Researcher: How does a small helical binder hold a surface where exposed nonpolar groups sit among charged side chains, so that covering one means accommodating the other? The target is the pentacotripeptide-repeat region of a PRORP domain-containing protein from Rozella allomycis, and the binder is a 75-residue minibinder.

Target sequence: MMHKSIAIEEDIQTSLIRLNALSFLGQSDEIMKIISSTWSIYVKSLSYDKSKPVSSIIHAMNDIMELQKTRYPHENIDAAISSCIDGMGFKKAGYELEEMWMKLKKSYVLNENAYNSAIEAFCRLKKQGRVIDLLVEMKKNKINLNDKTIYSFSVFLKDAHPNVYKEALDKIKE

Starting binder: MSPKELVEEMIQQIKAKLKVLKKKNPKKYKKAKPLYKKLLKLSKKLNKSDDDDEIAKLYDKIADIENKILIIYYA

Computed backbone of the complex, before any changes:
Amino acid sequence: MMHKSIAIEEDIQTSLIRLNALSFLGQSDEIMKIISSTWSIYVKSLSYDKSKPVSSIIHAMNDIMELQKTRYPHENIDAAISSCIDGMGFKKAGYELEEMWMKLKKSYVLNENAYNSAIEAFCRLKKQGRVIDLLVEMKKNKINLNDKTIYSFSVFLKDAHPNVYKEALDKIKE
Amino acid sequence: MSPKELVEEMIQQIKAKLKVLKKKNPKKYKKAKPLYKKLLKLSKKLNKSDDDDEIAKLYDKIADIENKILIIYYA
């Protein structure tokens, strides 16, 4: 565990050094590609680091949103958003997930990956009703589910709440 | 957004769902209404509290009741 955390920090440091070099060379398009991948990797590293509290994910995501708005307004942060939601599910942070979900919806048009991450996170949190709320919202917004997410809520719902599971399947087919 | 503000938003959403149930499914409404009353009682306790640990425990109980109401609504 400790060695993986150290290696992740060294990878981030290398990326920062590379970004500085690219800036000096005027390579703005190349910087944009690195920024997008770096943000999602950074958030993912916090999500898998058991020593990091959910507050570190919140702080990182708030910093990324501020940077995107002020420095990189055309840069896509969808992967970082999905990693943030995944991490909150992994850390079982129900209150924080709802707060961040509402903040993200105000600032961004959330895509398929964000909604699928949210469904999986609410499955981990055992919030069956919120899973159906999201499925209804996805249908209204014409967002597709992926097979991984269908499998996840199926395992979560099928035995414990069979009537809700049937309702979830019906919402998907509509 | 604070836990108190999240619960207020939750109450507005649940209230809208209960209005739909009252008109379209009185049987589900009768099942959900006692849970909604319990949720409101816990919300009052949460709003009066200044203890972060107590607020966190109350939020978890409120969220559990929300989930029970949503299961009834969608069942």

Modeller: All the structures and outcomes here come from model predictions, and none from experiment. The binder starts with its N-terminus and helix 1 against the target's Y95, E98, E99 and M102. Its helix 3 runs along the target's K127 to D133 and reaches E167.

Researcher: Take K17E first, in the binder's helix 1.

Modeller: That mutant is predicted to bind far worse than the starting design. K17 forms a salt bridge with the target's D133, and with glutamate there the model finds no reliable pose. Reversing the charge probably turns an attraction into a repulsion. The starting design remains the current lead.

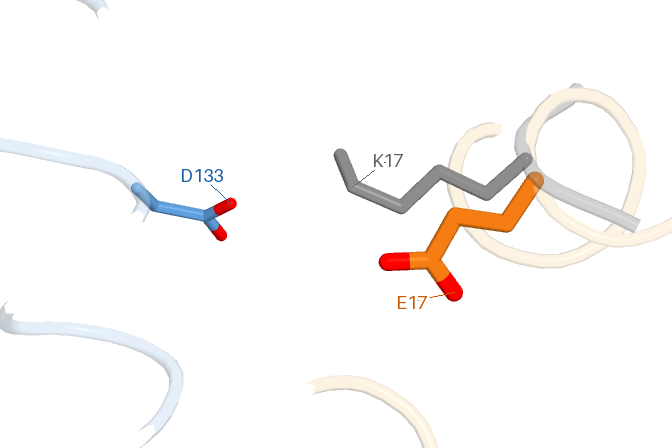
K17E laid onto the earlier design's pose near target D133, with the old side chain gray, the new one orange and target residues blue. Dashes in these pictures mark polar contacts in a single prediction; the text counts only contacts that most of the models share.

Researcher: What about L70N, in helix 3?

Modeller: It ranks far worse and is dropped. L70 rests against the target's G129 and R130, while the mutant cannot be placed with confidence. Glycine leaves backbone exposed for a neighbour to cover, and arginine has a nonpolar stem. Leucine plausibly suits both, whereas an asparagine amide would give up water with little in return.

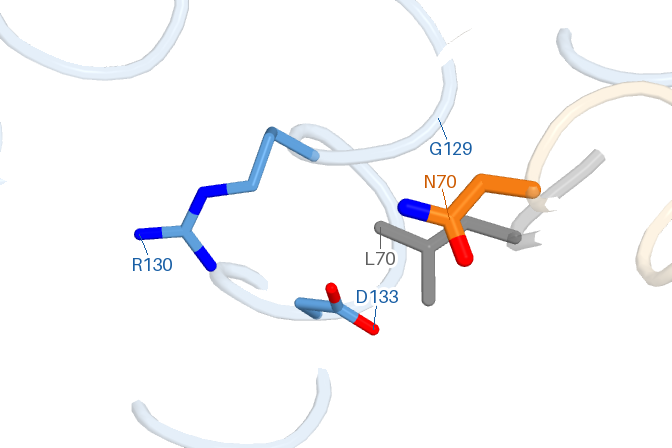
L70N with target G129, R130 and D133.

Researcher: And P3Y together with Y74W?

Modeller: The pair is predicted to improve binding, and this mutant becomes the current lead. At the start of helix 1, P3 lay against the target's Y95; Y3 keeps that contact and adds a backbone hydrogen bond to it. Near the end of helix 3, Y74 touched the target's I132, D133 and E167. W74 packs against I132, V136, E167 and K171 and retains the hydrogen bond to D133. The binder's L6 also picks up target M102. This comparison alone cannot divide the credit between the changes.

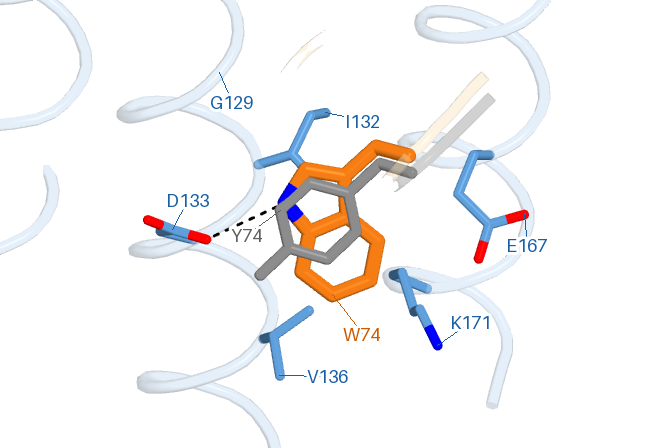
Y74W with target G129, I132, D133, V136, E167 and K171.

Researcher: How does L6K with A75Q compare with that lead?

Modeller: It is far inferior by the score, so neither change stays. The binder's L6 sits among target Y95, E98 and M102, while its terminal A75 only grazes N163 and V164. No dependable complex emerges for the mutant. Lysine might seem a match for E98, but I suspect that charging a leucine's place between tyrosine and methionine costs more. A75Q could contribute as well.

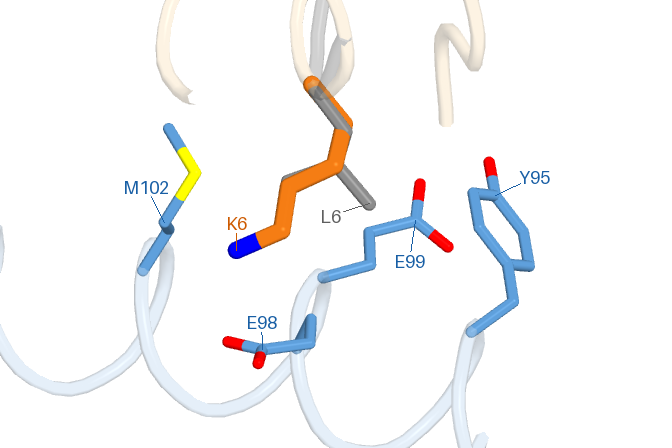
L6K laid onto the earlier design's pose, with target Y95, E98, E99 and M102.

Researcher: What does W74M do alone?

Modeller: It is predicted to impair binding severely, and W74 stays. Methionine still touches the target's I132 and V136, but loses E167, K171 and the hydrogen bond to D133. Elsewhere, the binder's L6 leaves M102 and its L70 leaves D133, although M1 gains backbone hydrogen bonds to Y95 and E99. Nonpolar character alone seems insufficient at 74, where a broad ring with a hydrogen-bond donor can serve both kinds of neighbour.

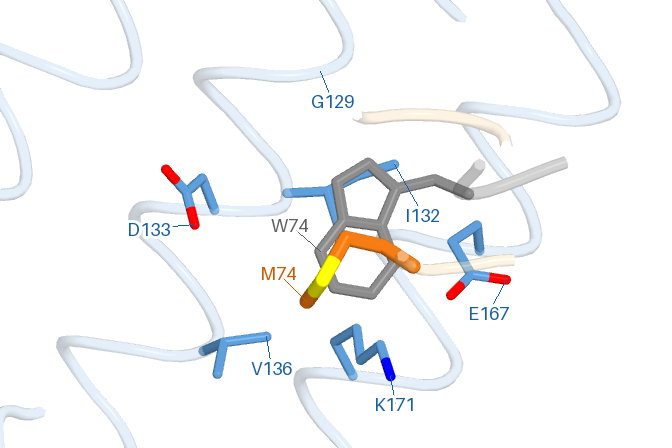
W74M with target G129, I132, D133, V136, E167 and K171.

Researcher: And A75S, at the binder's C-terminus?

Modeller: The mutant ranks about level with the current lead, which is retained. Alanine only brushes the target's N163 and V164, and serine makes no lasting contact. A backbone hydrogen bond appears between binder M1 and target Y95 without a clear benefit. Position 75 probably contributes little.

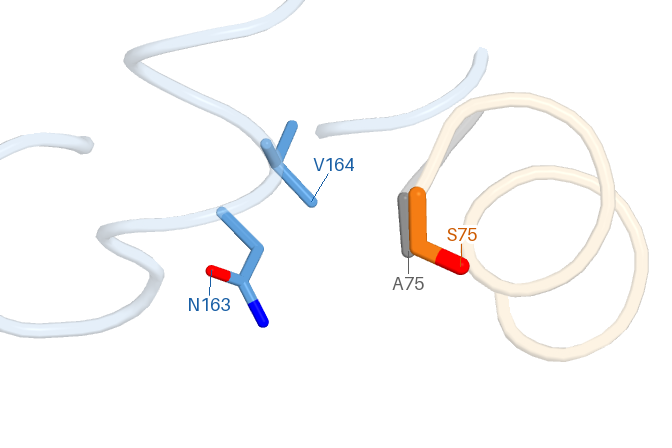
A75S with target N163 and V164.

Researcher: At the other end, what happens with S2I and Y3A?

Modeller: Predicted binding is far worse, and both are discarded. S2 skims the target's Y95 and E99, whereas I2 packs against E99 and M102. A3 still touches Y95 and keeps the backbone hydrogen bond, and the binder's E5 replaces E9 against M102. Alanine offers much less surface than tyrosine, and serine can cap the start of a helix as isoleucine cannot. Either loss could outweigh the added packing.

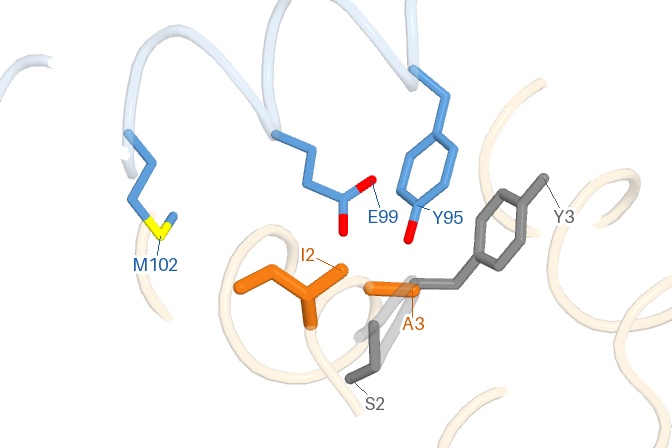
S2I and Y3A with target Y95, E99 and M102.

Researcher: Suppose those positions take S2D and Y3F.

Modeller: This mutant also ranks far worse, leaving the lead unchanged. D2 is as marginal against the target's Y95 and E99 as serine was, and F3 keeps both the packing and the backbone hydrogen bond with Y95. The contacts do not explain the drop. A negative charge near E99 or the missing tyrosine hydroxyl might be responsible.

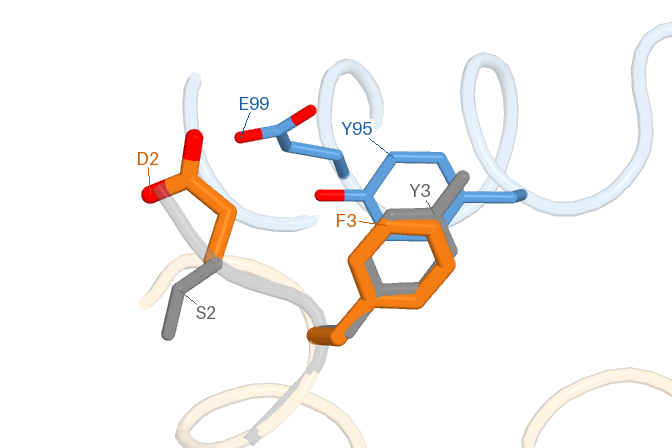
S2D and Y3F with target Y95 and E99.

Researcher: How does L70F fare in helix 3?

Modeller: By the score it is far inferior, so leucine stays. In the current lead L70 touches the target's G129, R130 and D133, and phenylalanine touches the same residues, which leaves the cause unclear. Taken with L70N, it suggests that shape matters as well as polarity: a rigid ring may fit poorly so close to the target's backbone.

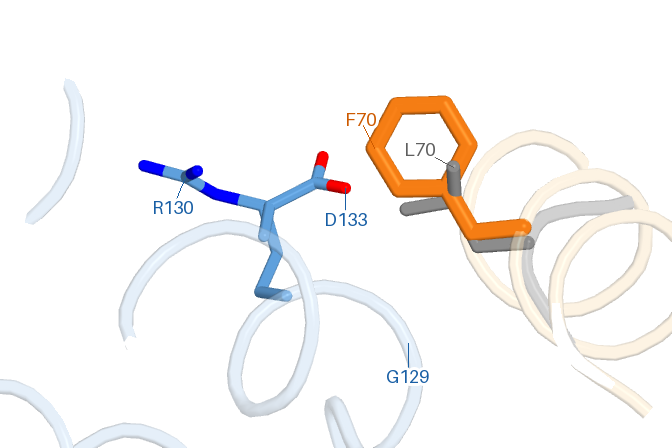
L70F with target G129, R130 and D133.

Researcher: What about W74Y, which restores the starting residue there?

Modeller: It is predicted to bind better and takes over as the current lead. Tyrosine keeps tryptophan's contacts with the target's I132, V136, E167 and K171, and now packs against D133 as well as hydrogen bonding to it. The smaller ring may settle more closely beside that aspartate. This lead differs from the start only by P3Y, so the earlier gain appears to have come from P3Y, despite Y74W.

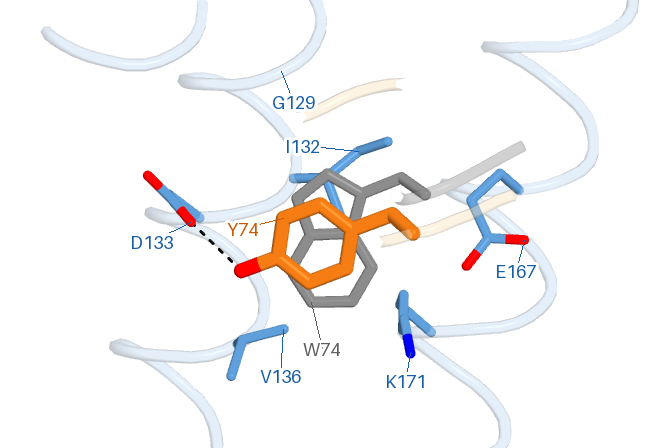
W74Y with target G129, I132, D133, V136, E167 and K171.

Researcher: From there, take N67E with Y74F.

Modeller: Together they are predicted to impair binding greatly, and neither is kept. The binder's N67 lies against target K127 and hydrogen bonds to Q128 and to the backbone of Q128 and G129. The mutant has no credible pose. Glutamate is longer and lacks asparagine's side-chain donor, while phenylalanine lacks the hydroxyl that can bond to D133. Both losses are plausible causes, and they cannot be separated here.

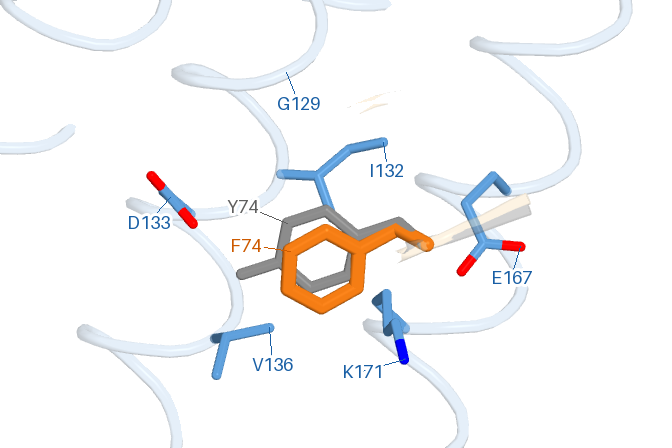
Y74F laid onto the earlier design's pose, with target G129, I132, D133, V136, E167 and K171.

Researcher: And E66D combined with Y74W?

Modeller: That combination ranks far worse and is set aside. The binder's E66 sits near the like-charged target E98, while D66 only grazes R130. W74 keeps its hydrogen bond to D133 but no longer packs against D133 or E167, and packing on target E99 passes from binder M1 to L6. Tryptophan alone trailed tyrosine by less, so E66D probably adds to the cost, perhaps because aspartate supports a helix less well.

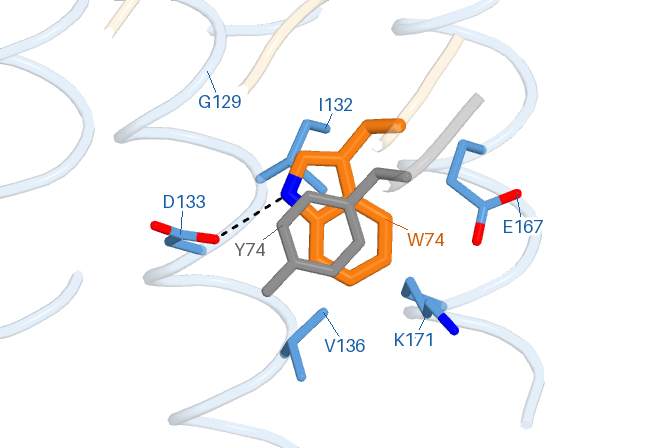
Y74W with target G129, I132, D133, V136, E167 and K171.

Researcher: What if both of those tyrosines change, with Y3H and Y74D?

Modeller: The mutant is predicted to bind far worse, so both tyrosines stay. The model cannot settle on a pose once Y3 against target Y95 and Y74 against the I132 patch are replaced. Aspartate at 74 would remove the ring and bring negative charge toward D133 and E167. That makes it my main suspect, though histidine's share is unknown.

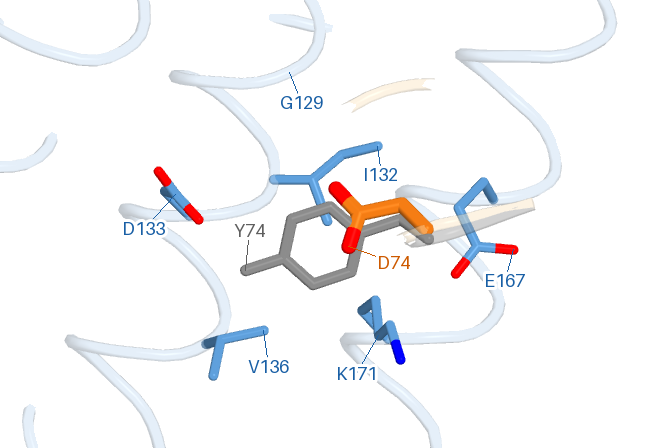
Y74D laid onto the earlier design's pose, with target G129, I132, D133, V136, E167 and K171.

Researcher: How about S2P with Y3F?

Modeller: It is inferior by the score, plainly though not drastically, and is not carried forward. P2 loses serine's faint contact with target E99 and only brushes Y95, while F3 preserves the packing and backbone hydrogen bond with Y95. The contacts say little about why. Both mutants carrying Y3F fall behind, but both also replace S2, so the hydroxyl at 3 is not shown to be essential.

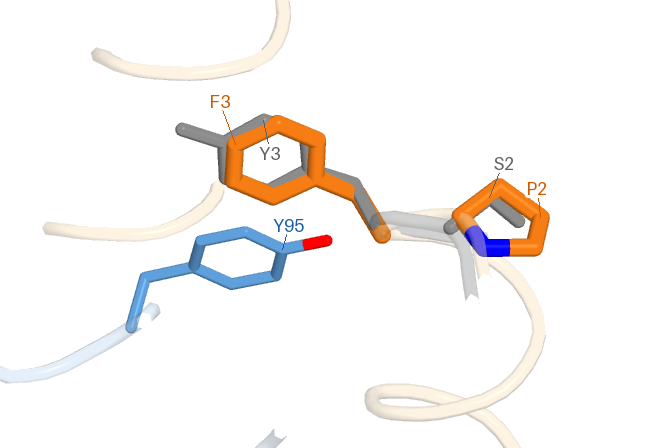
Y3F and S2P with target Y95.

Researcher: Further along helix 1, what does E9F do?

Modeller: Predicted binding is essentially unchanged, and the lead keeps E9. Glutamate and phenylalanine both lie against the target's M102. An aromatic ring often pairs well with methionine, but at what may be an exposed edge it seems to add little over glutamate's stem.

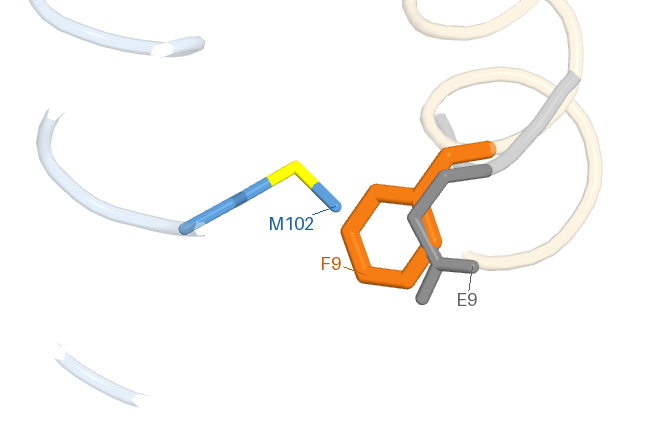
E9F with target M102.

Researcher: What does L70N do now that the lead carries Y3?

Modeller: It ranks far worse here too and is rejected. Leucine covers the target's G129, R130 and D133, and asparagine again leaves the placement uncertain. The gain at position 3 apparently cannot compensate for losing this nonpolar contact.

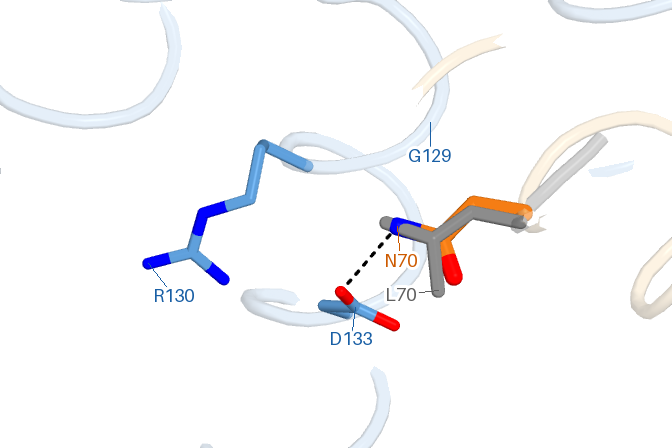
L70N with target G129, R130 and D133.

Researcher: And E66P, within helix 3?

Modeller: The change is predicted to impair binding heavily, so E66 stays. Proline removes the like charge near target E98, yet no convincing complex results. It lacks the backbone NH that a helix needs, and probably distorts the stretch carrying the binder's N67 and L70. As with aspartate, helix stability may matter more than easing the repulsion.

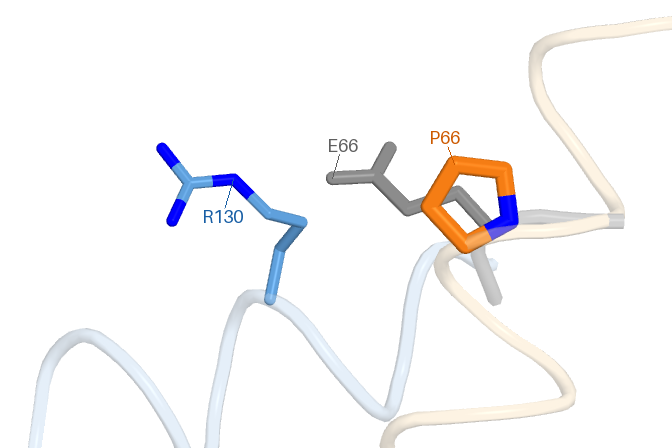
E66P laid onto the earlier design's pose, with target R130.

Researcher: Which design comes out best overall?

Modeller: The starting binder with P3Y alone. It ranks far better than the start, and its predicted interface is confident.

Final binder: MSYKELVEEMIQQIKAKLKVLKKKNPKKYKKAKPLYKKLLKLSKKLNKSDDDDEIAKLYDKIADIENKILIIYYA

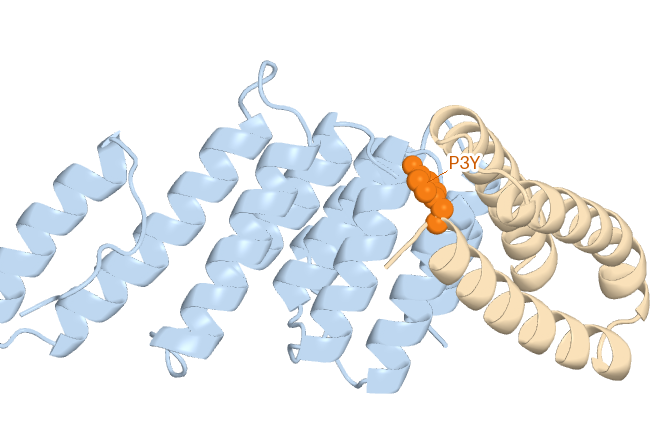
The whole final complex, with the target pale blue, the binder pale orange and the side chain that differs from the start as orange spheres.

Researcher: So what does this target want from a binder?

Modeller: The predictions favor tyrosine at binder position 3 against target Y95, with L6 beside Y95 and M102. Around target D133 they favor a positive charge at 17, leucine at 70 over G129 and R130, and tyrosine at 74, whose ring covers I132 and V136 while it hydrogen bonds to D133. Tryptophan is second best there. N67 supplies an amide for the Q128 and G129 backbone, though the evidence for it, as for S2 and L6, comes from paired changes. The binder's D64 pairs with target K127 and its Y59 touches Y95, but neither is varied.

Positions 9 and 75 tolerate the changes tried. The predictions argue against acidic side chains facing D133, asparagine or a bulky ring at 70, a side chain without a donor-bearing ring at 74, and helix-weakening residues at 66.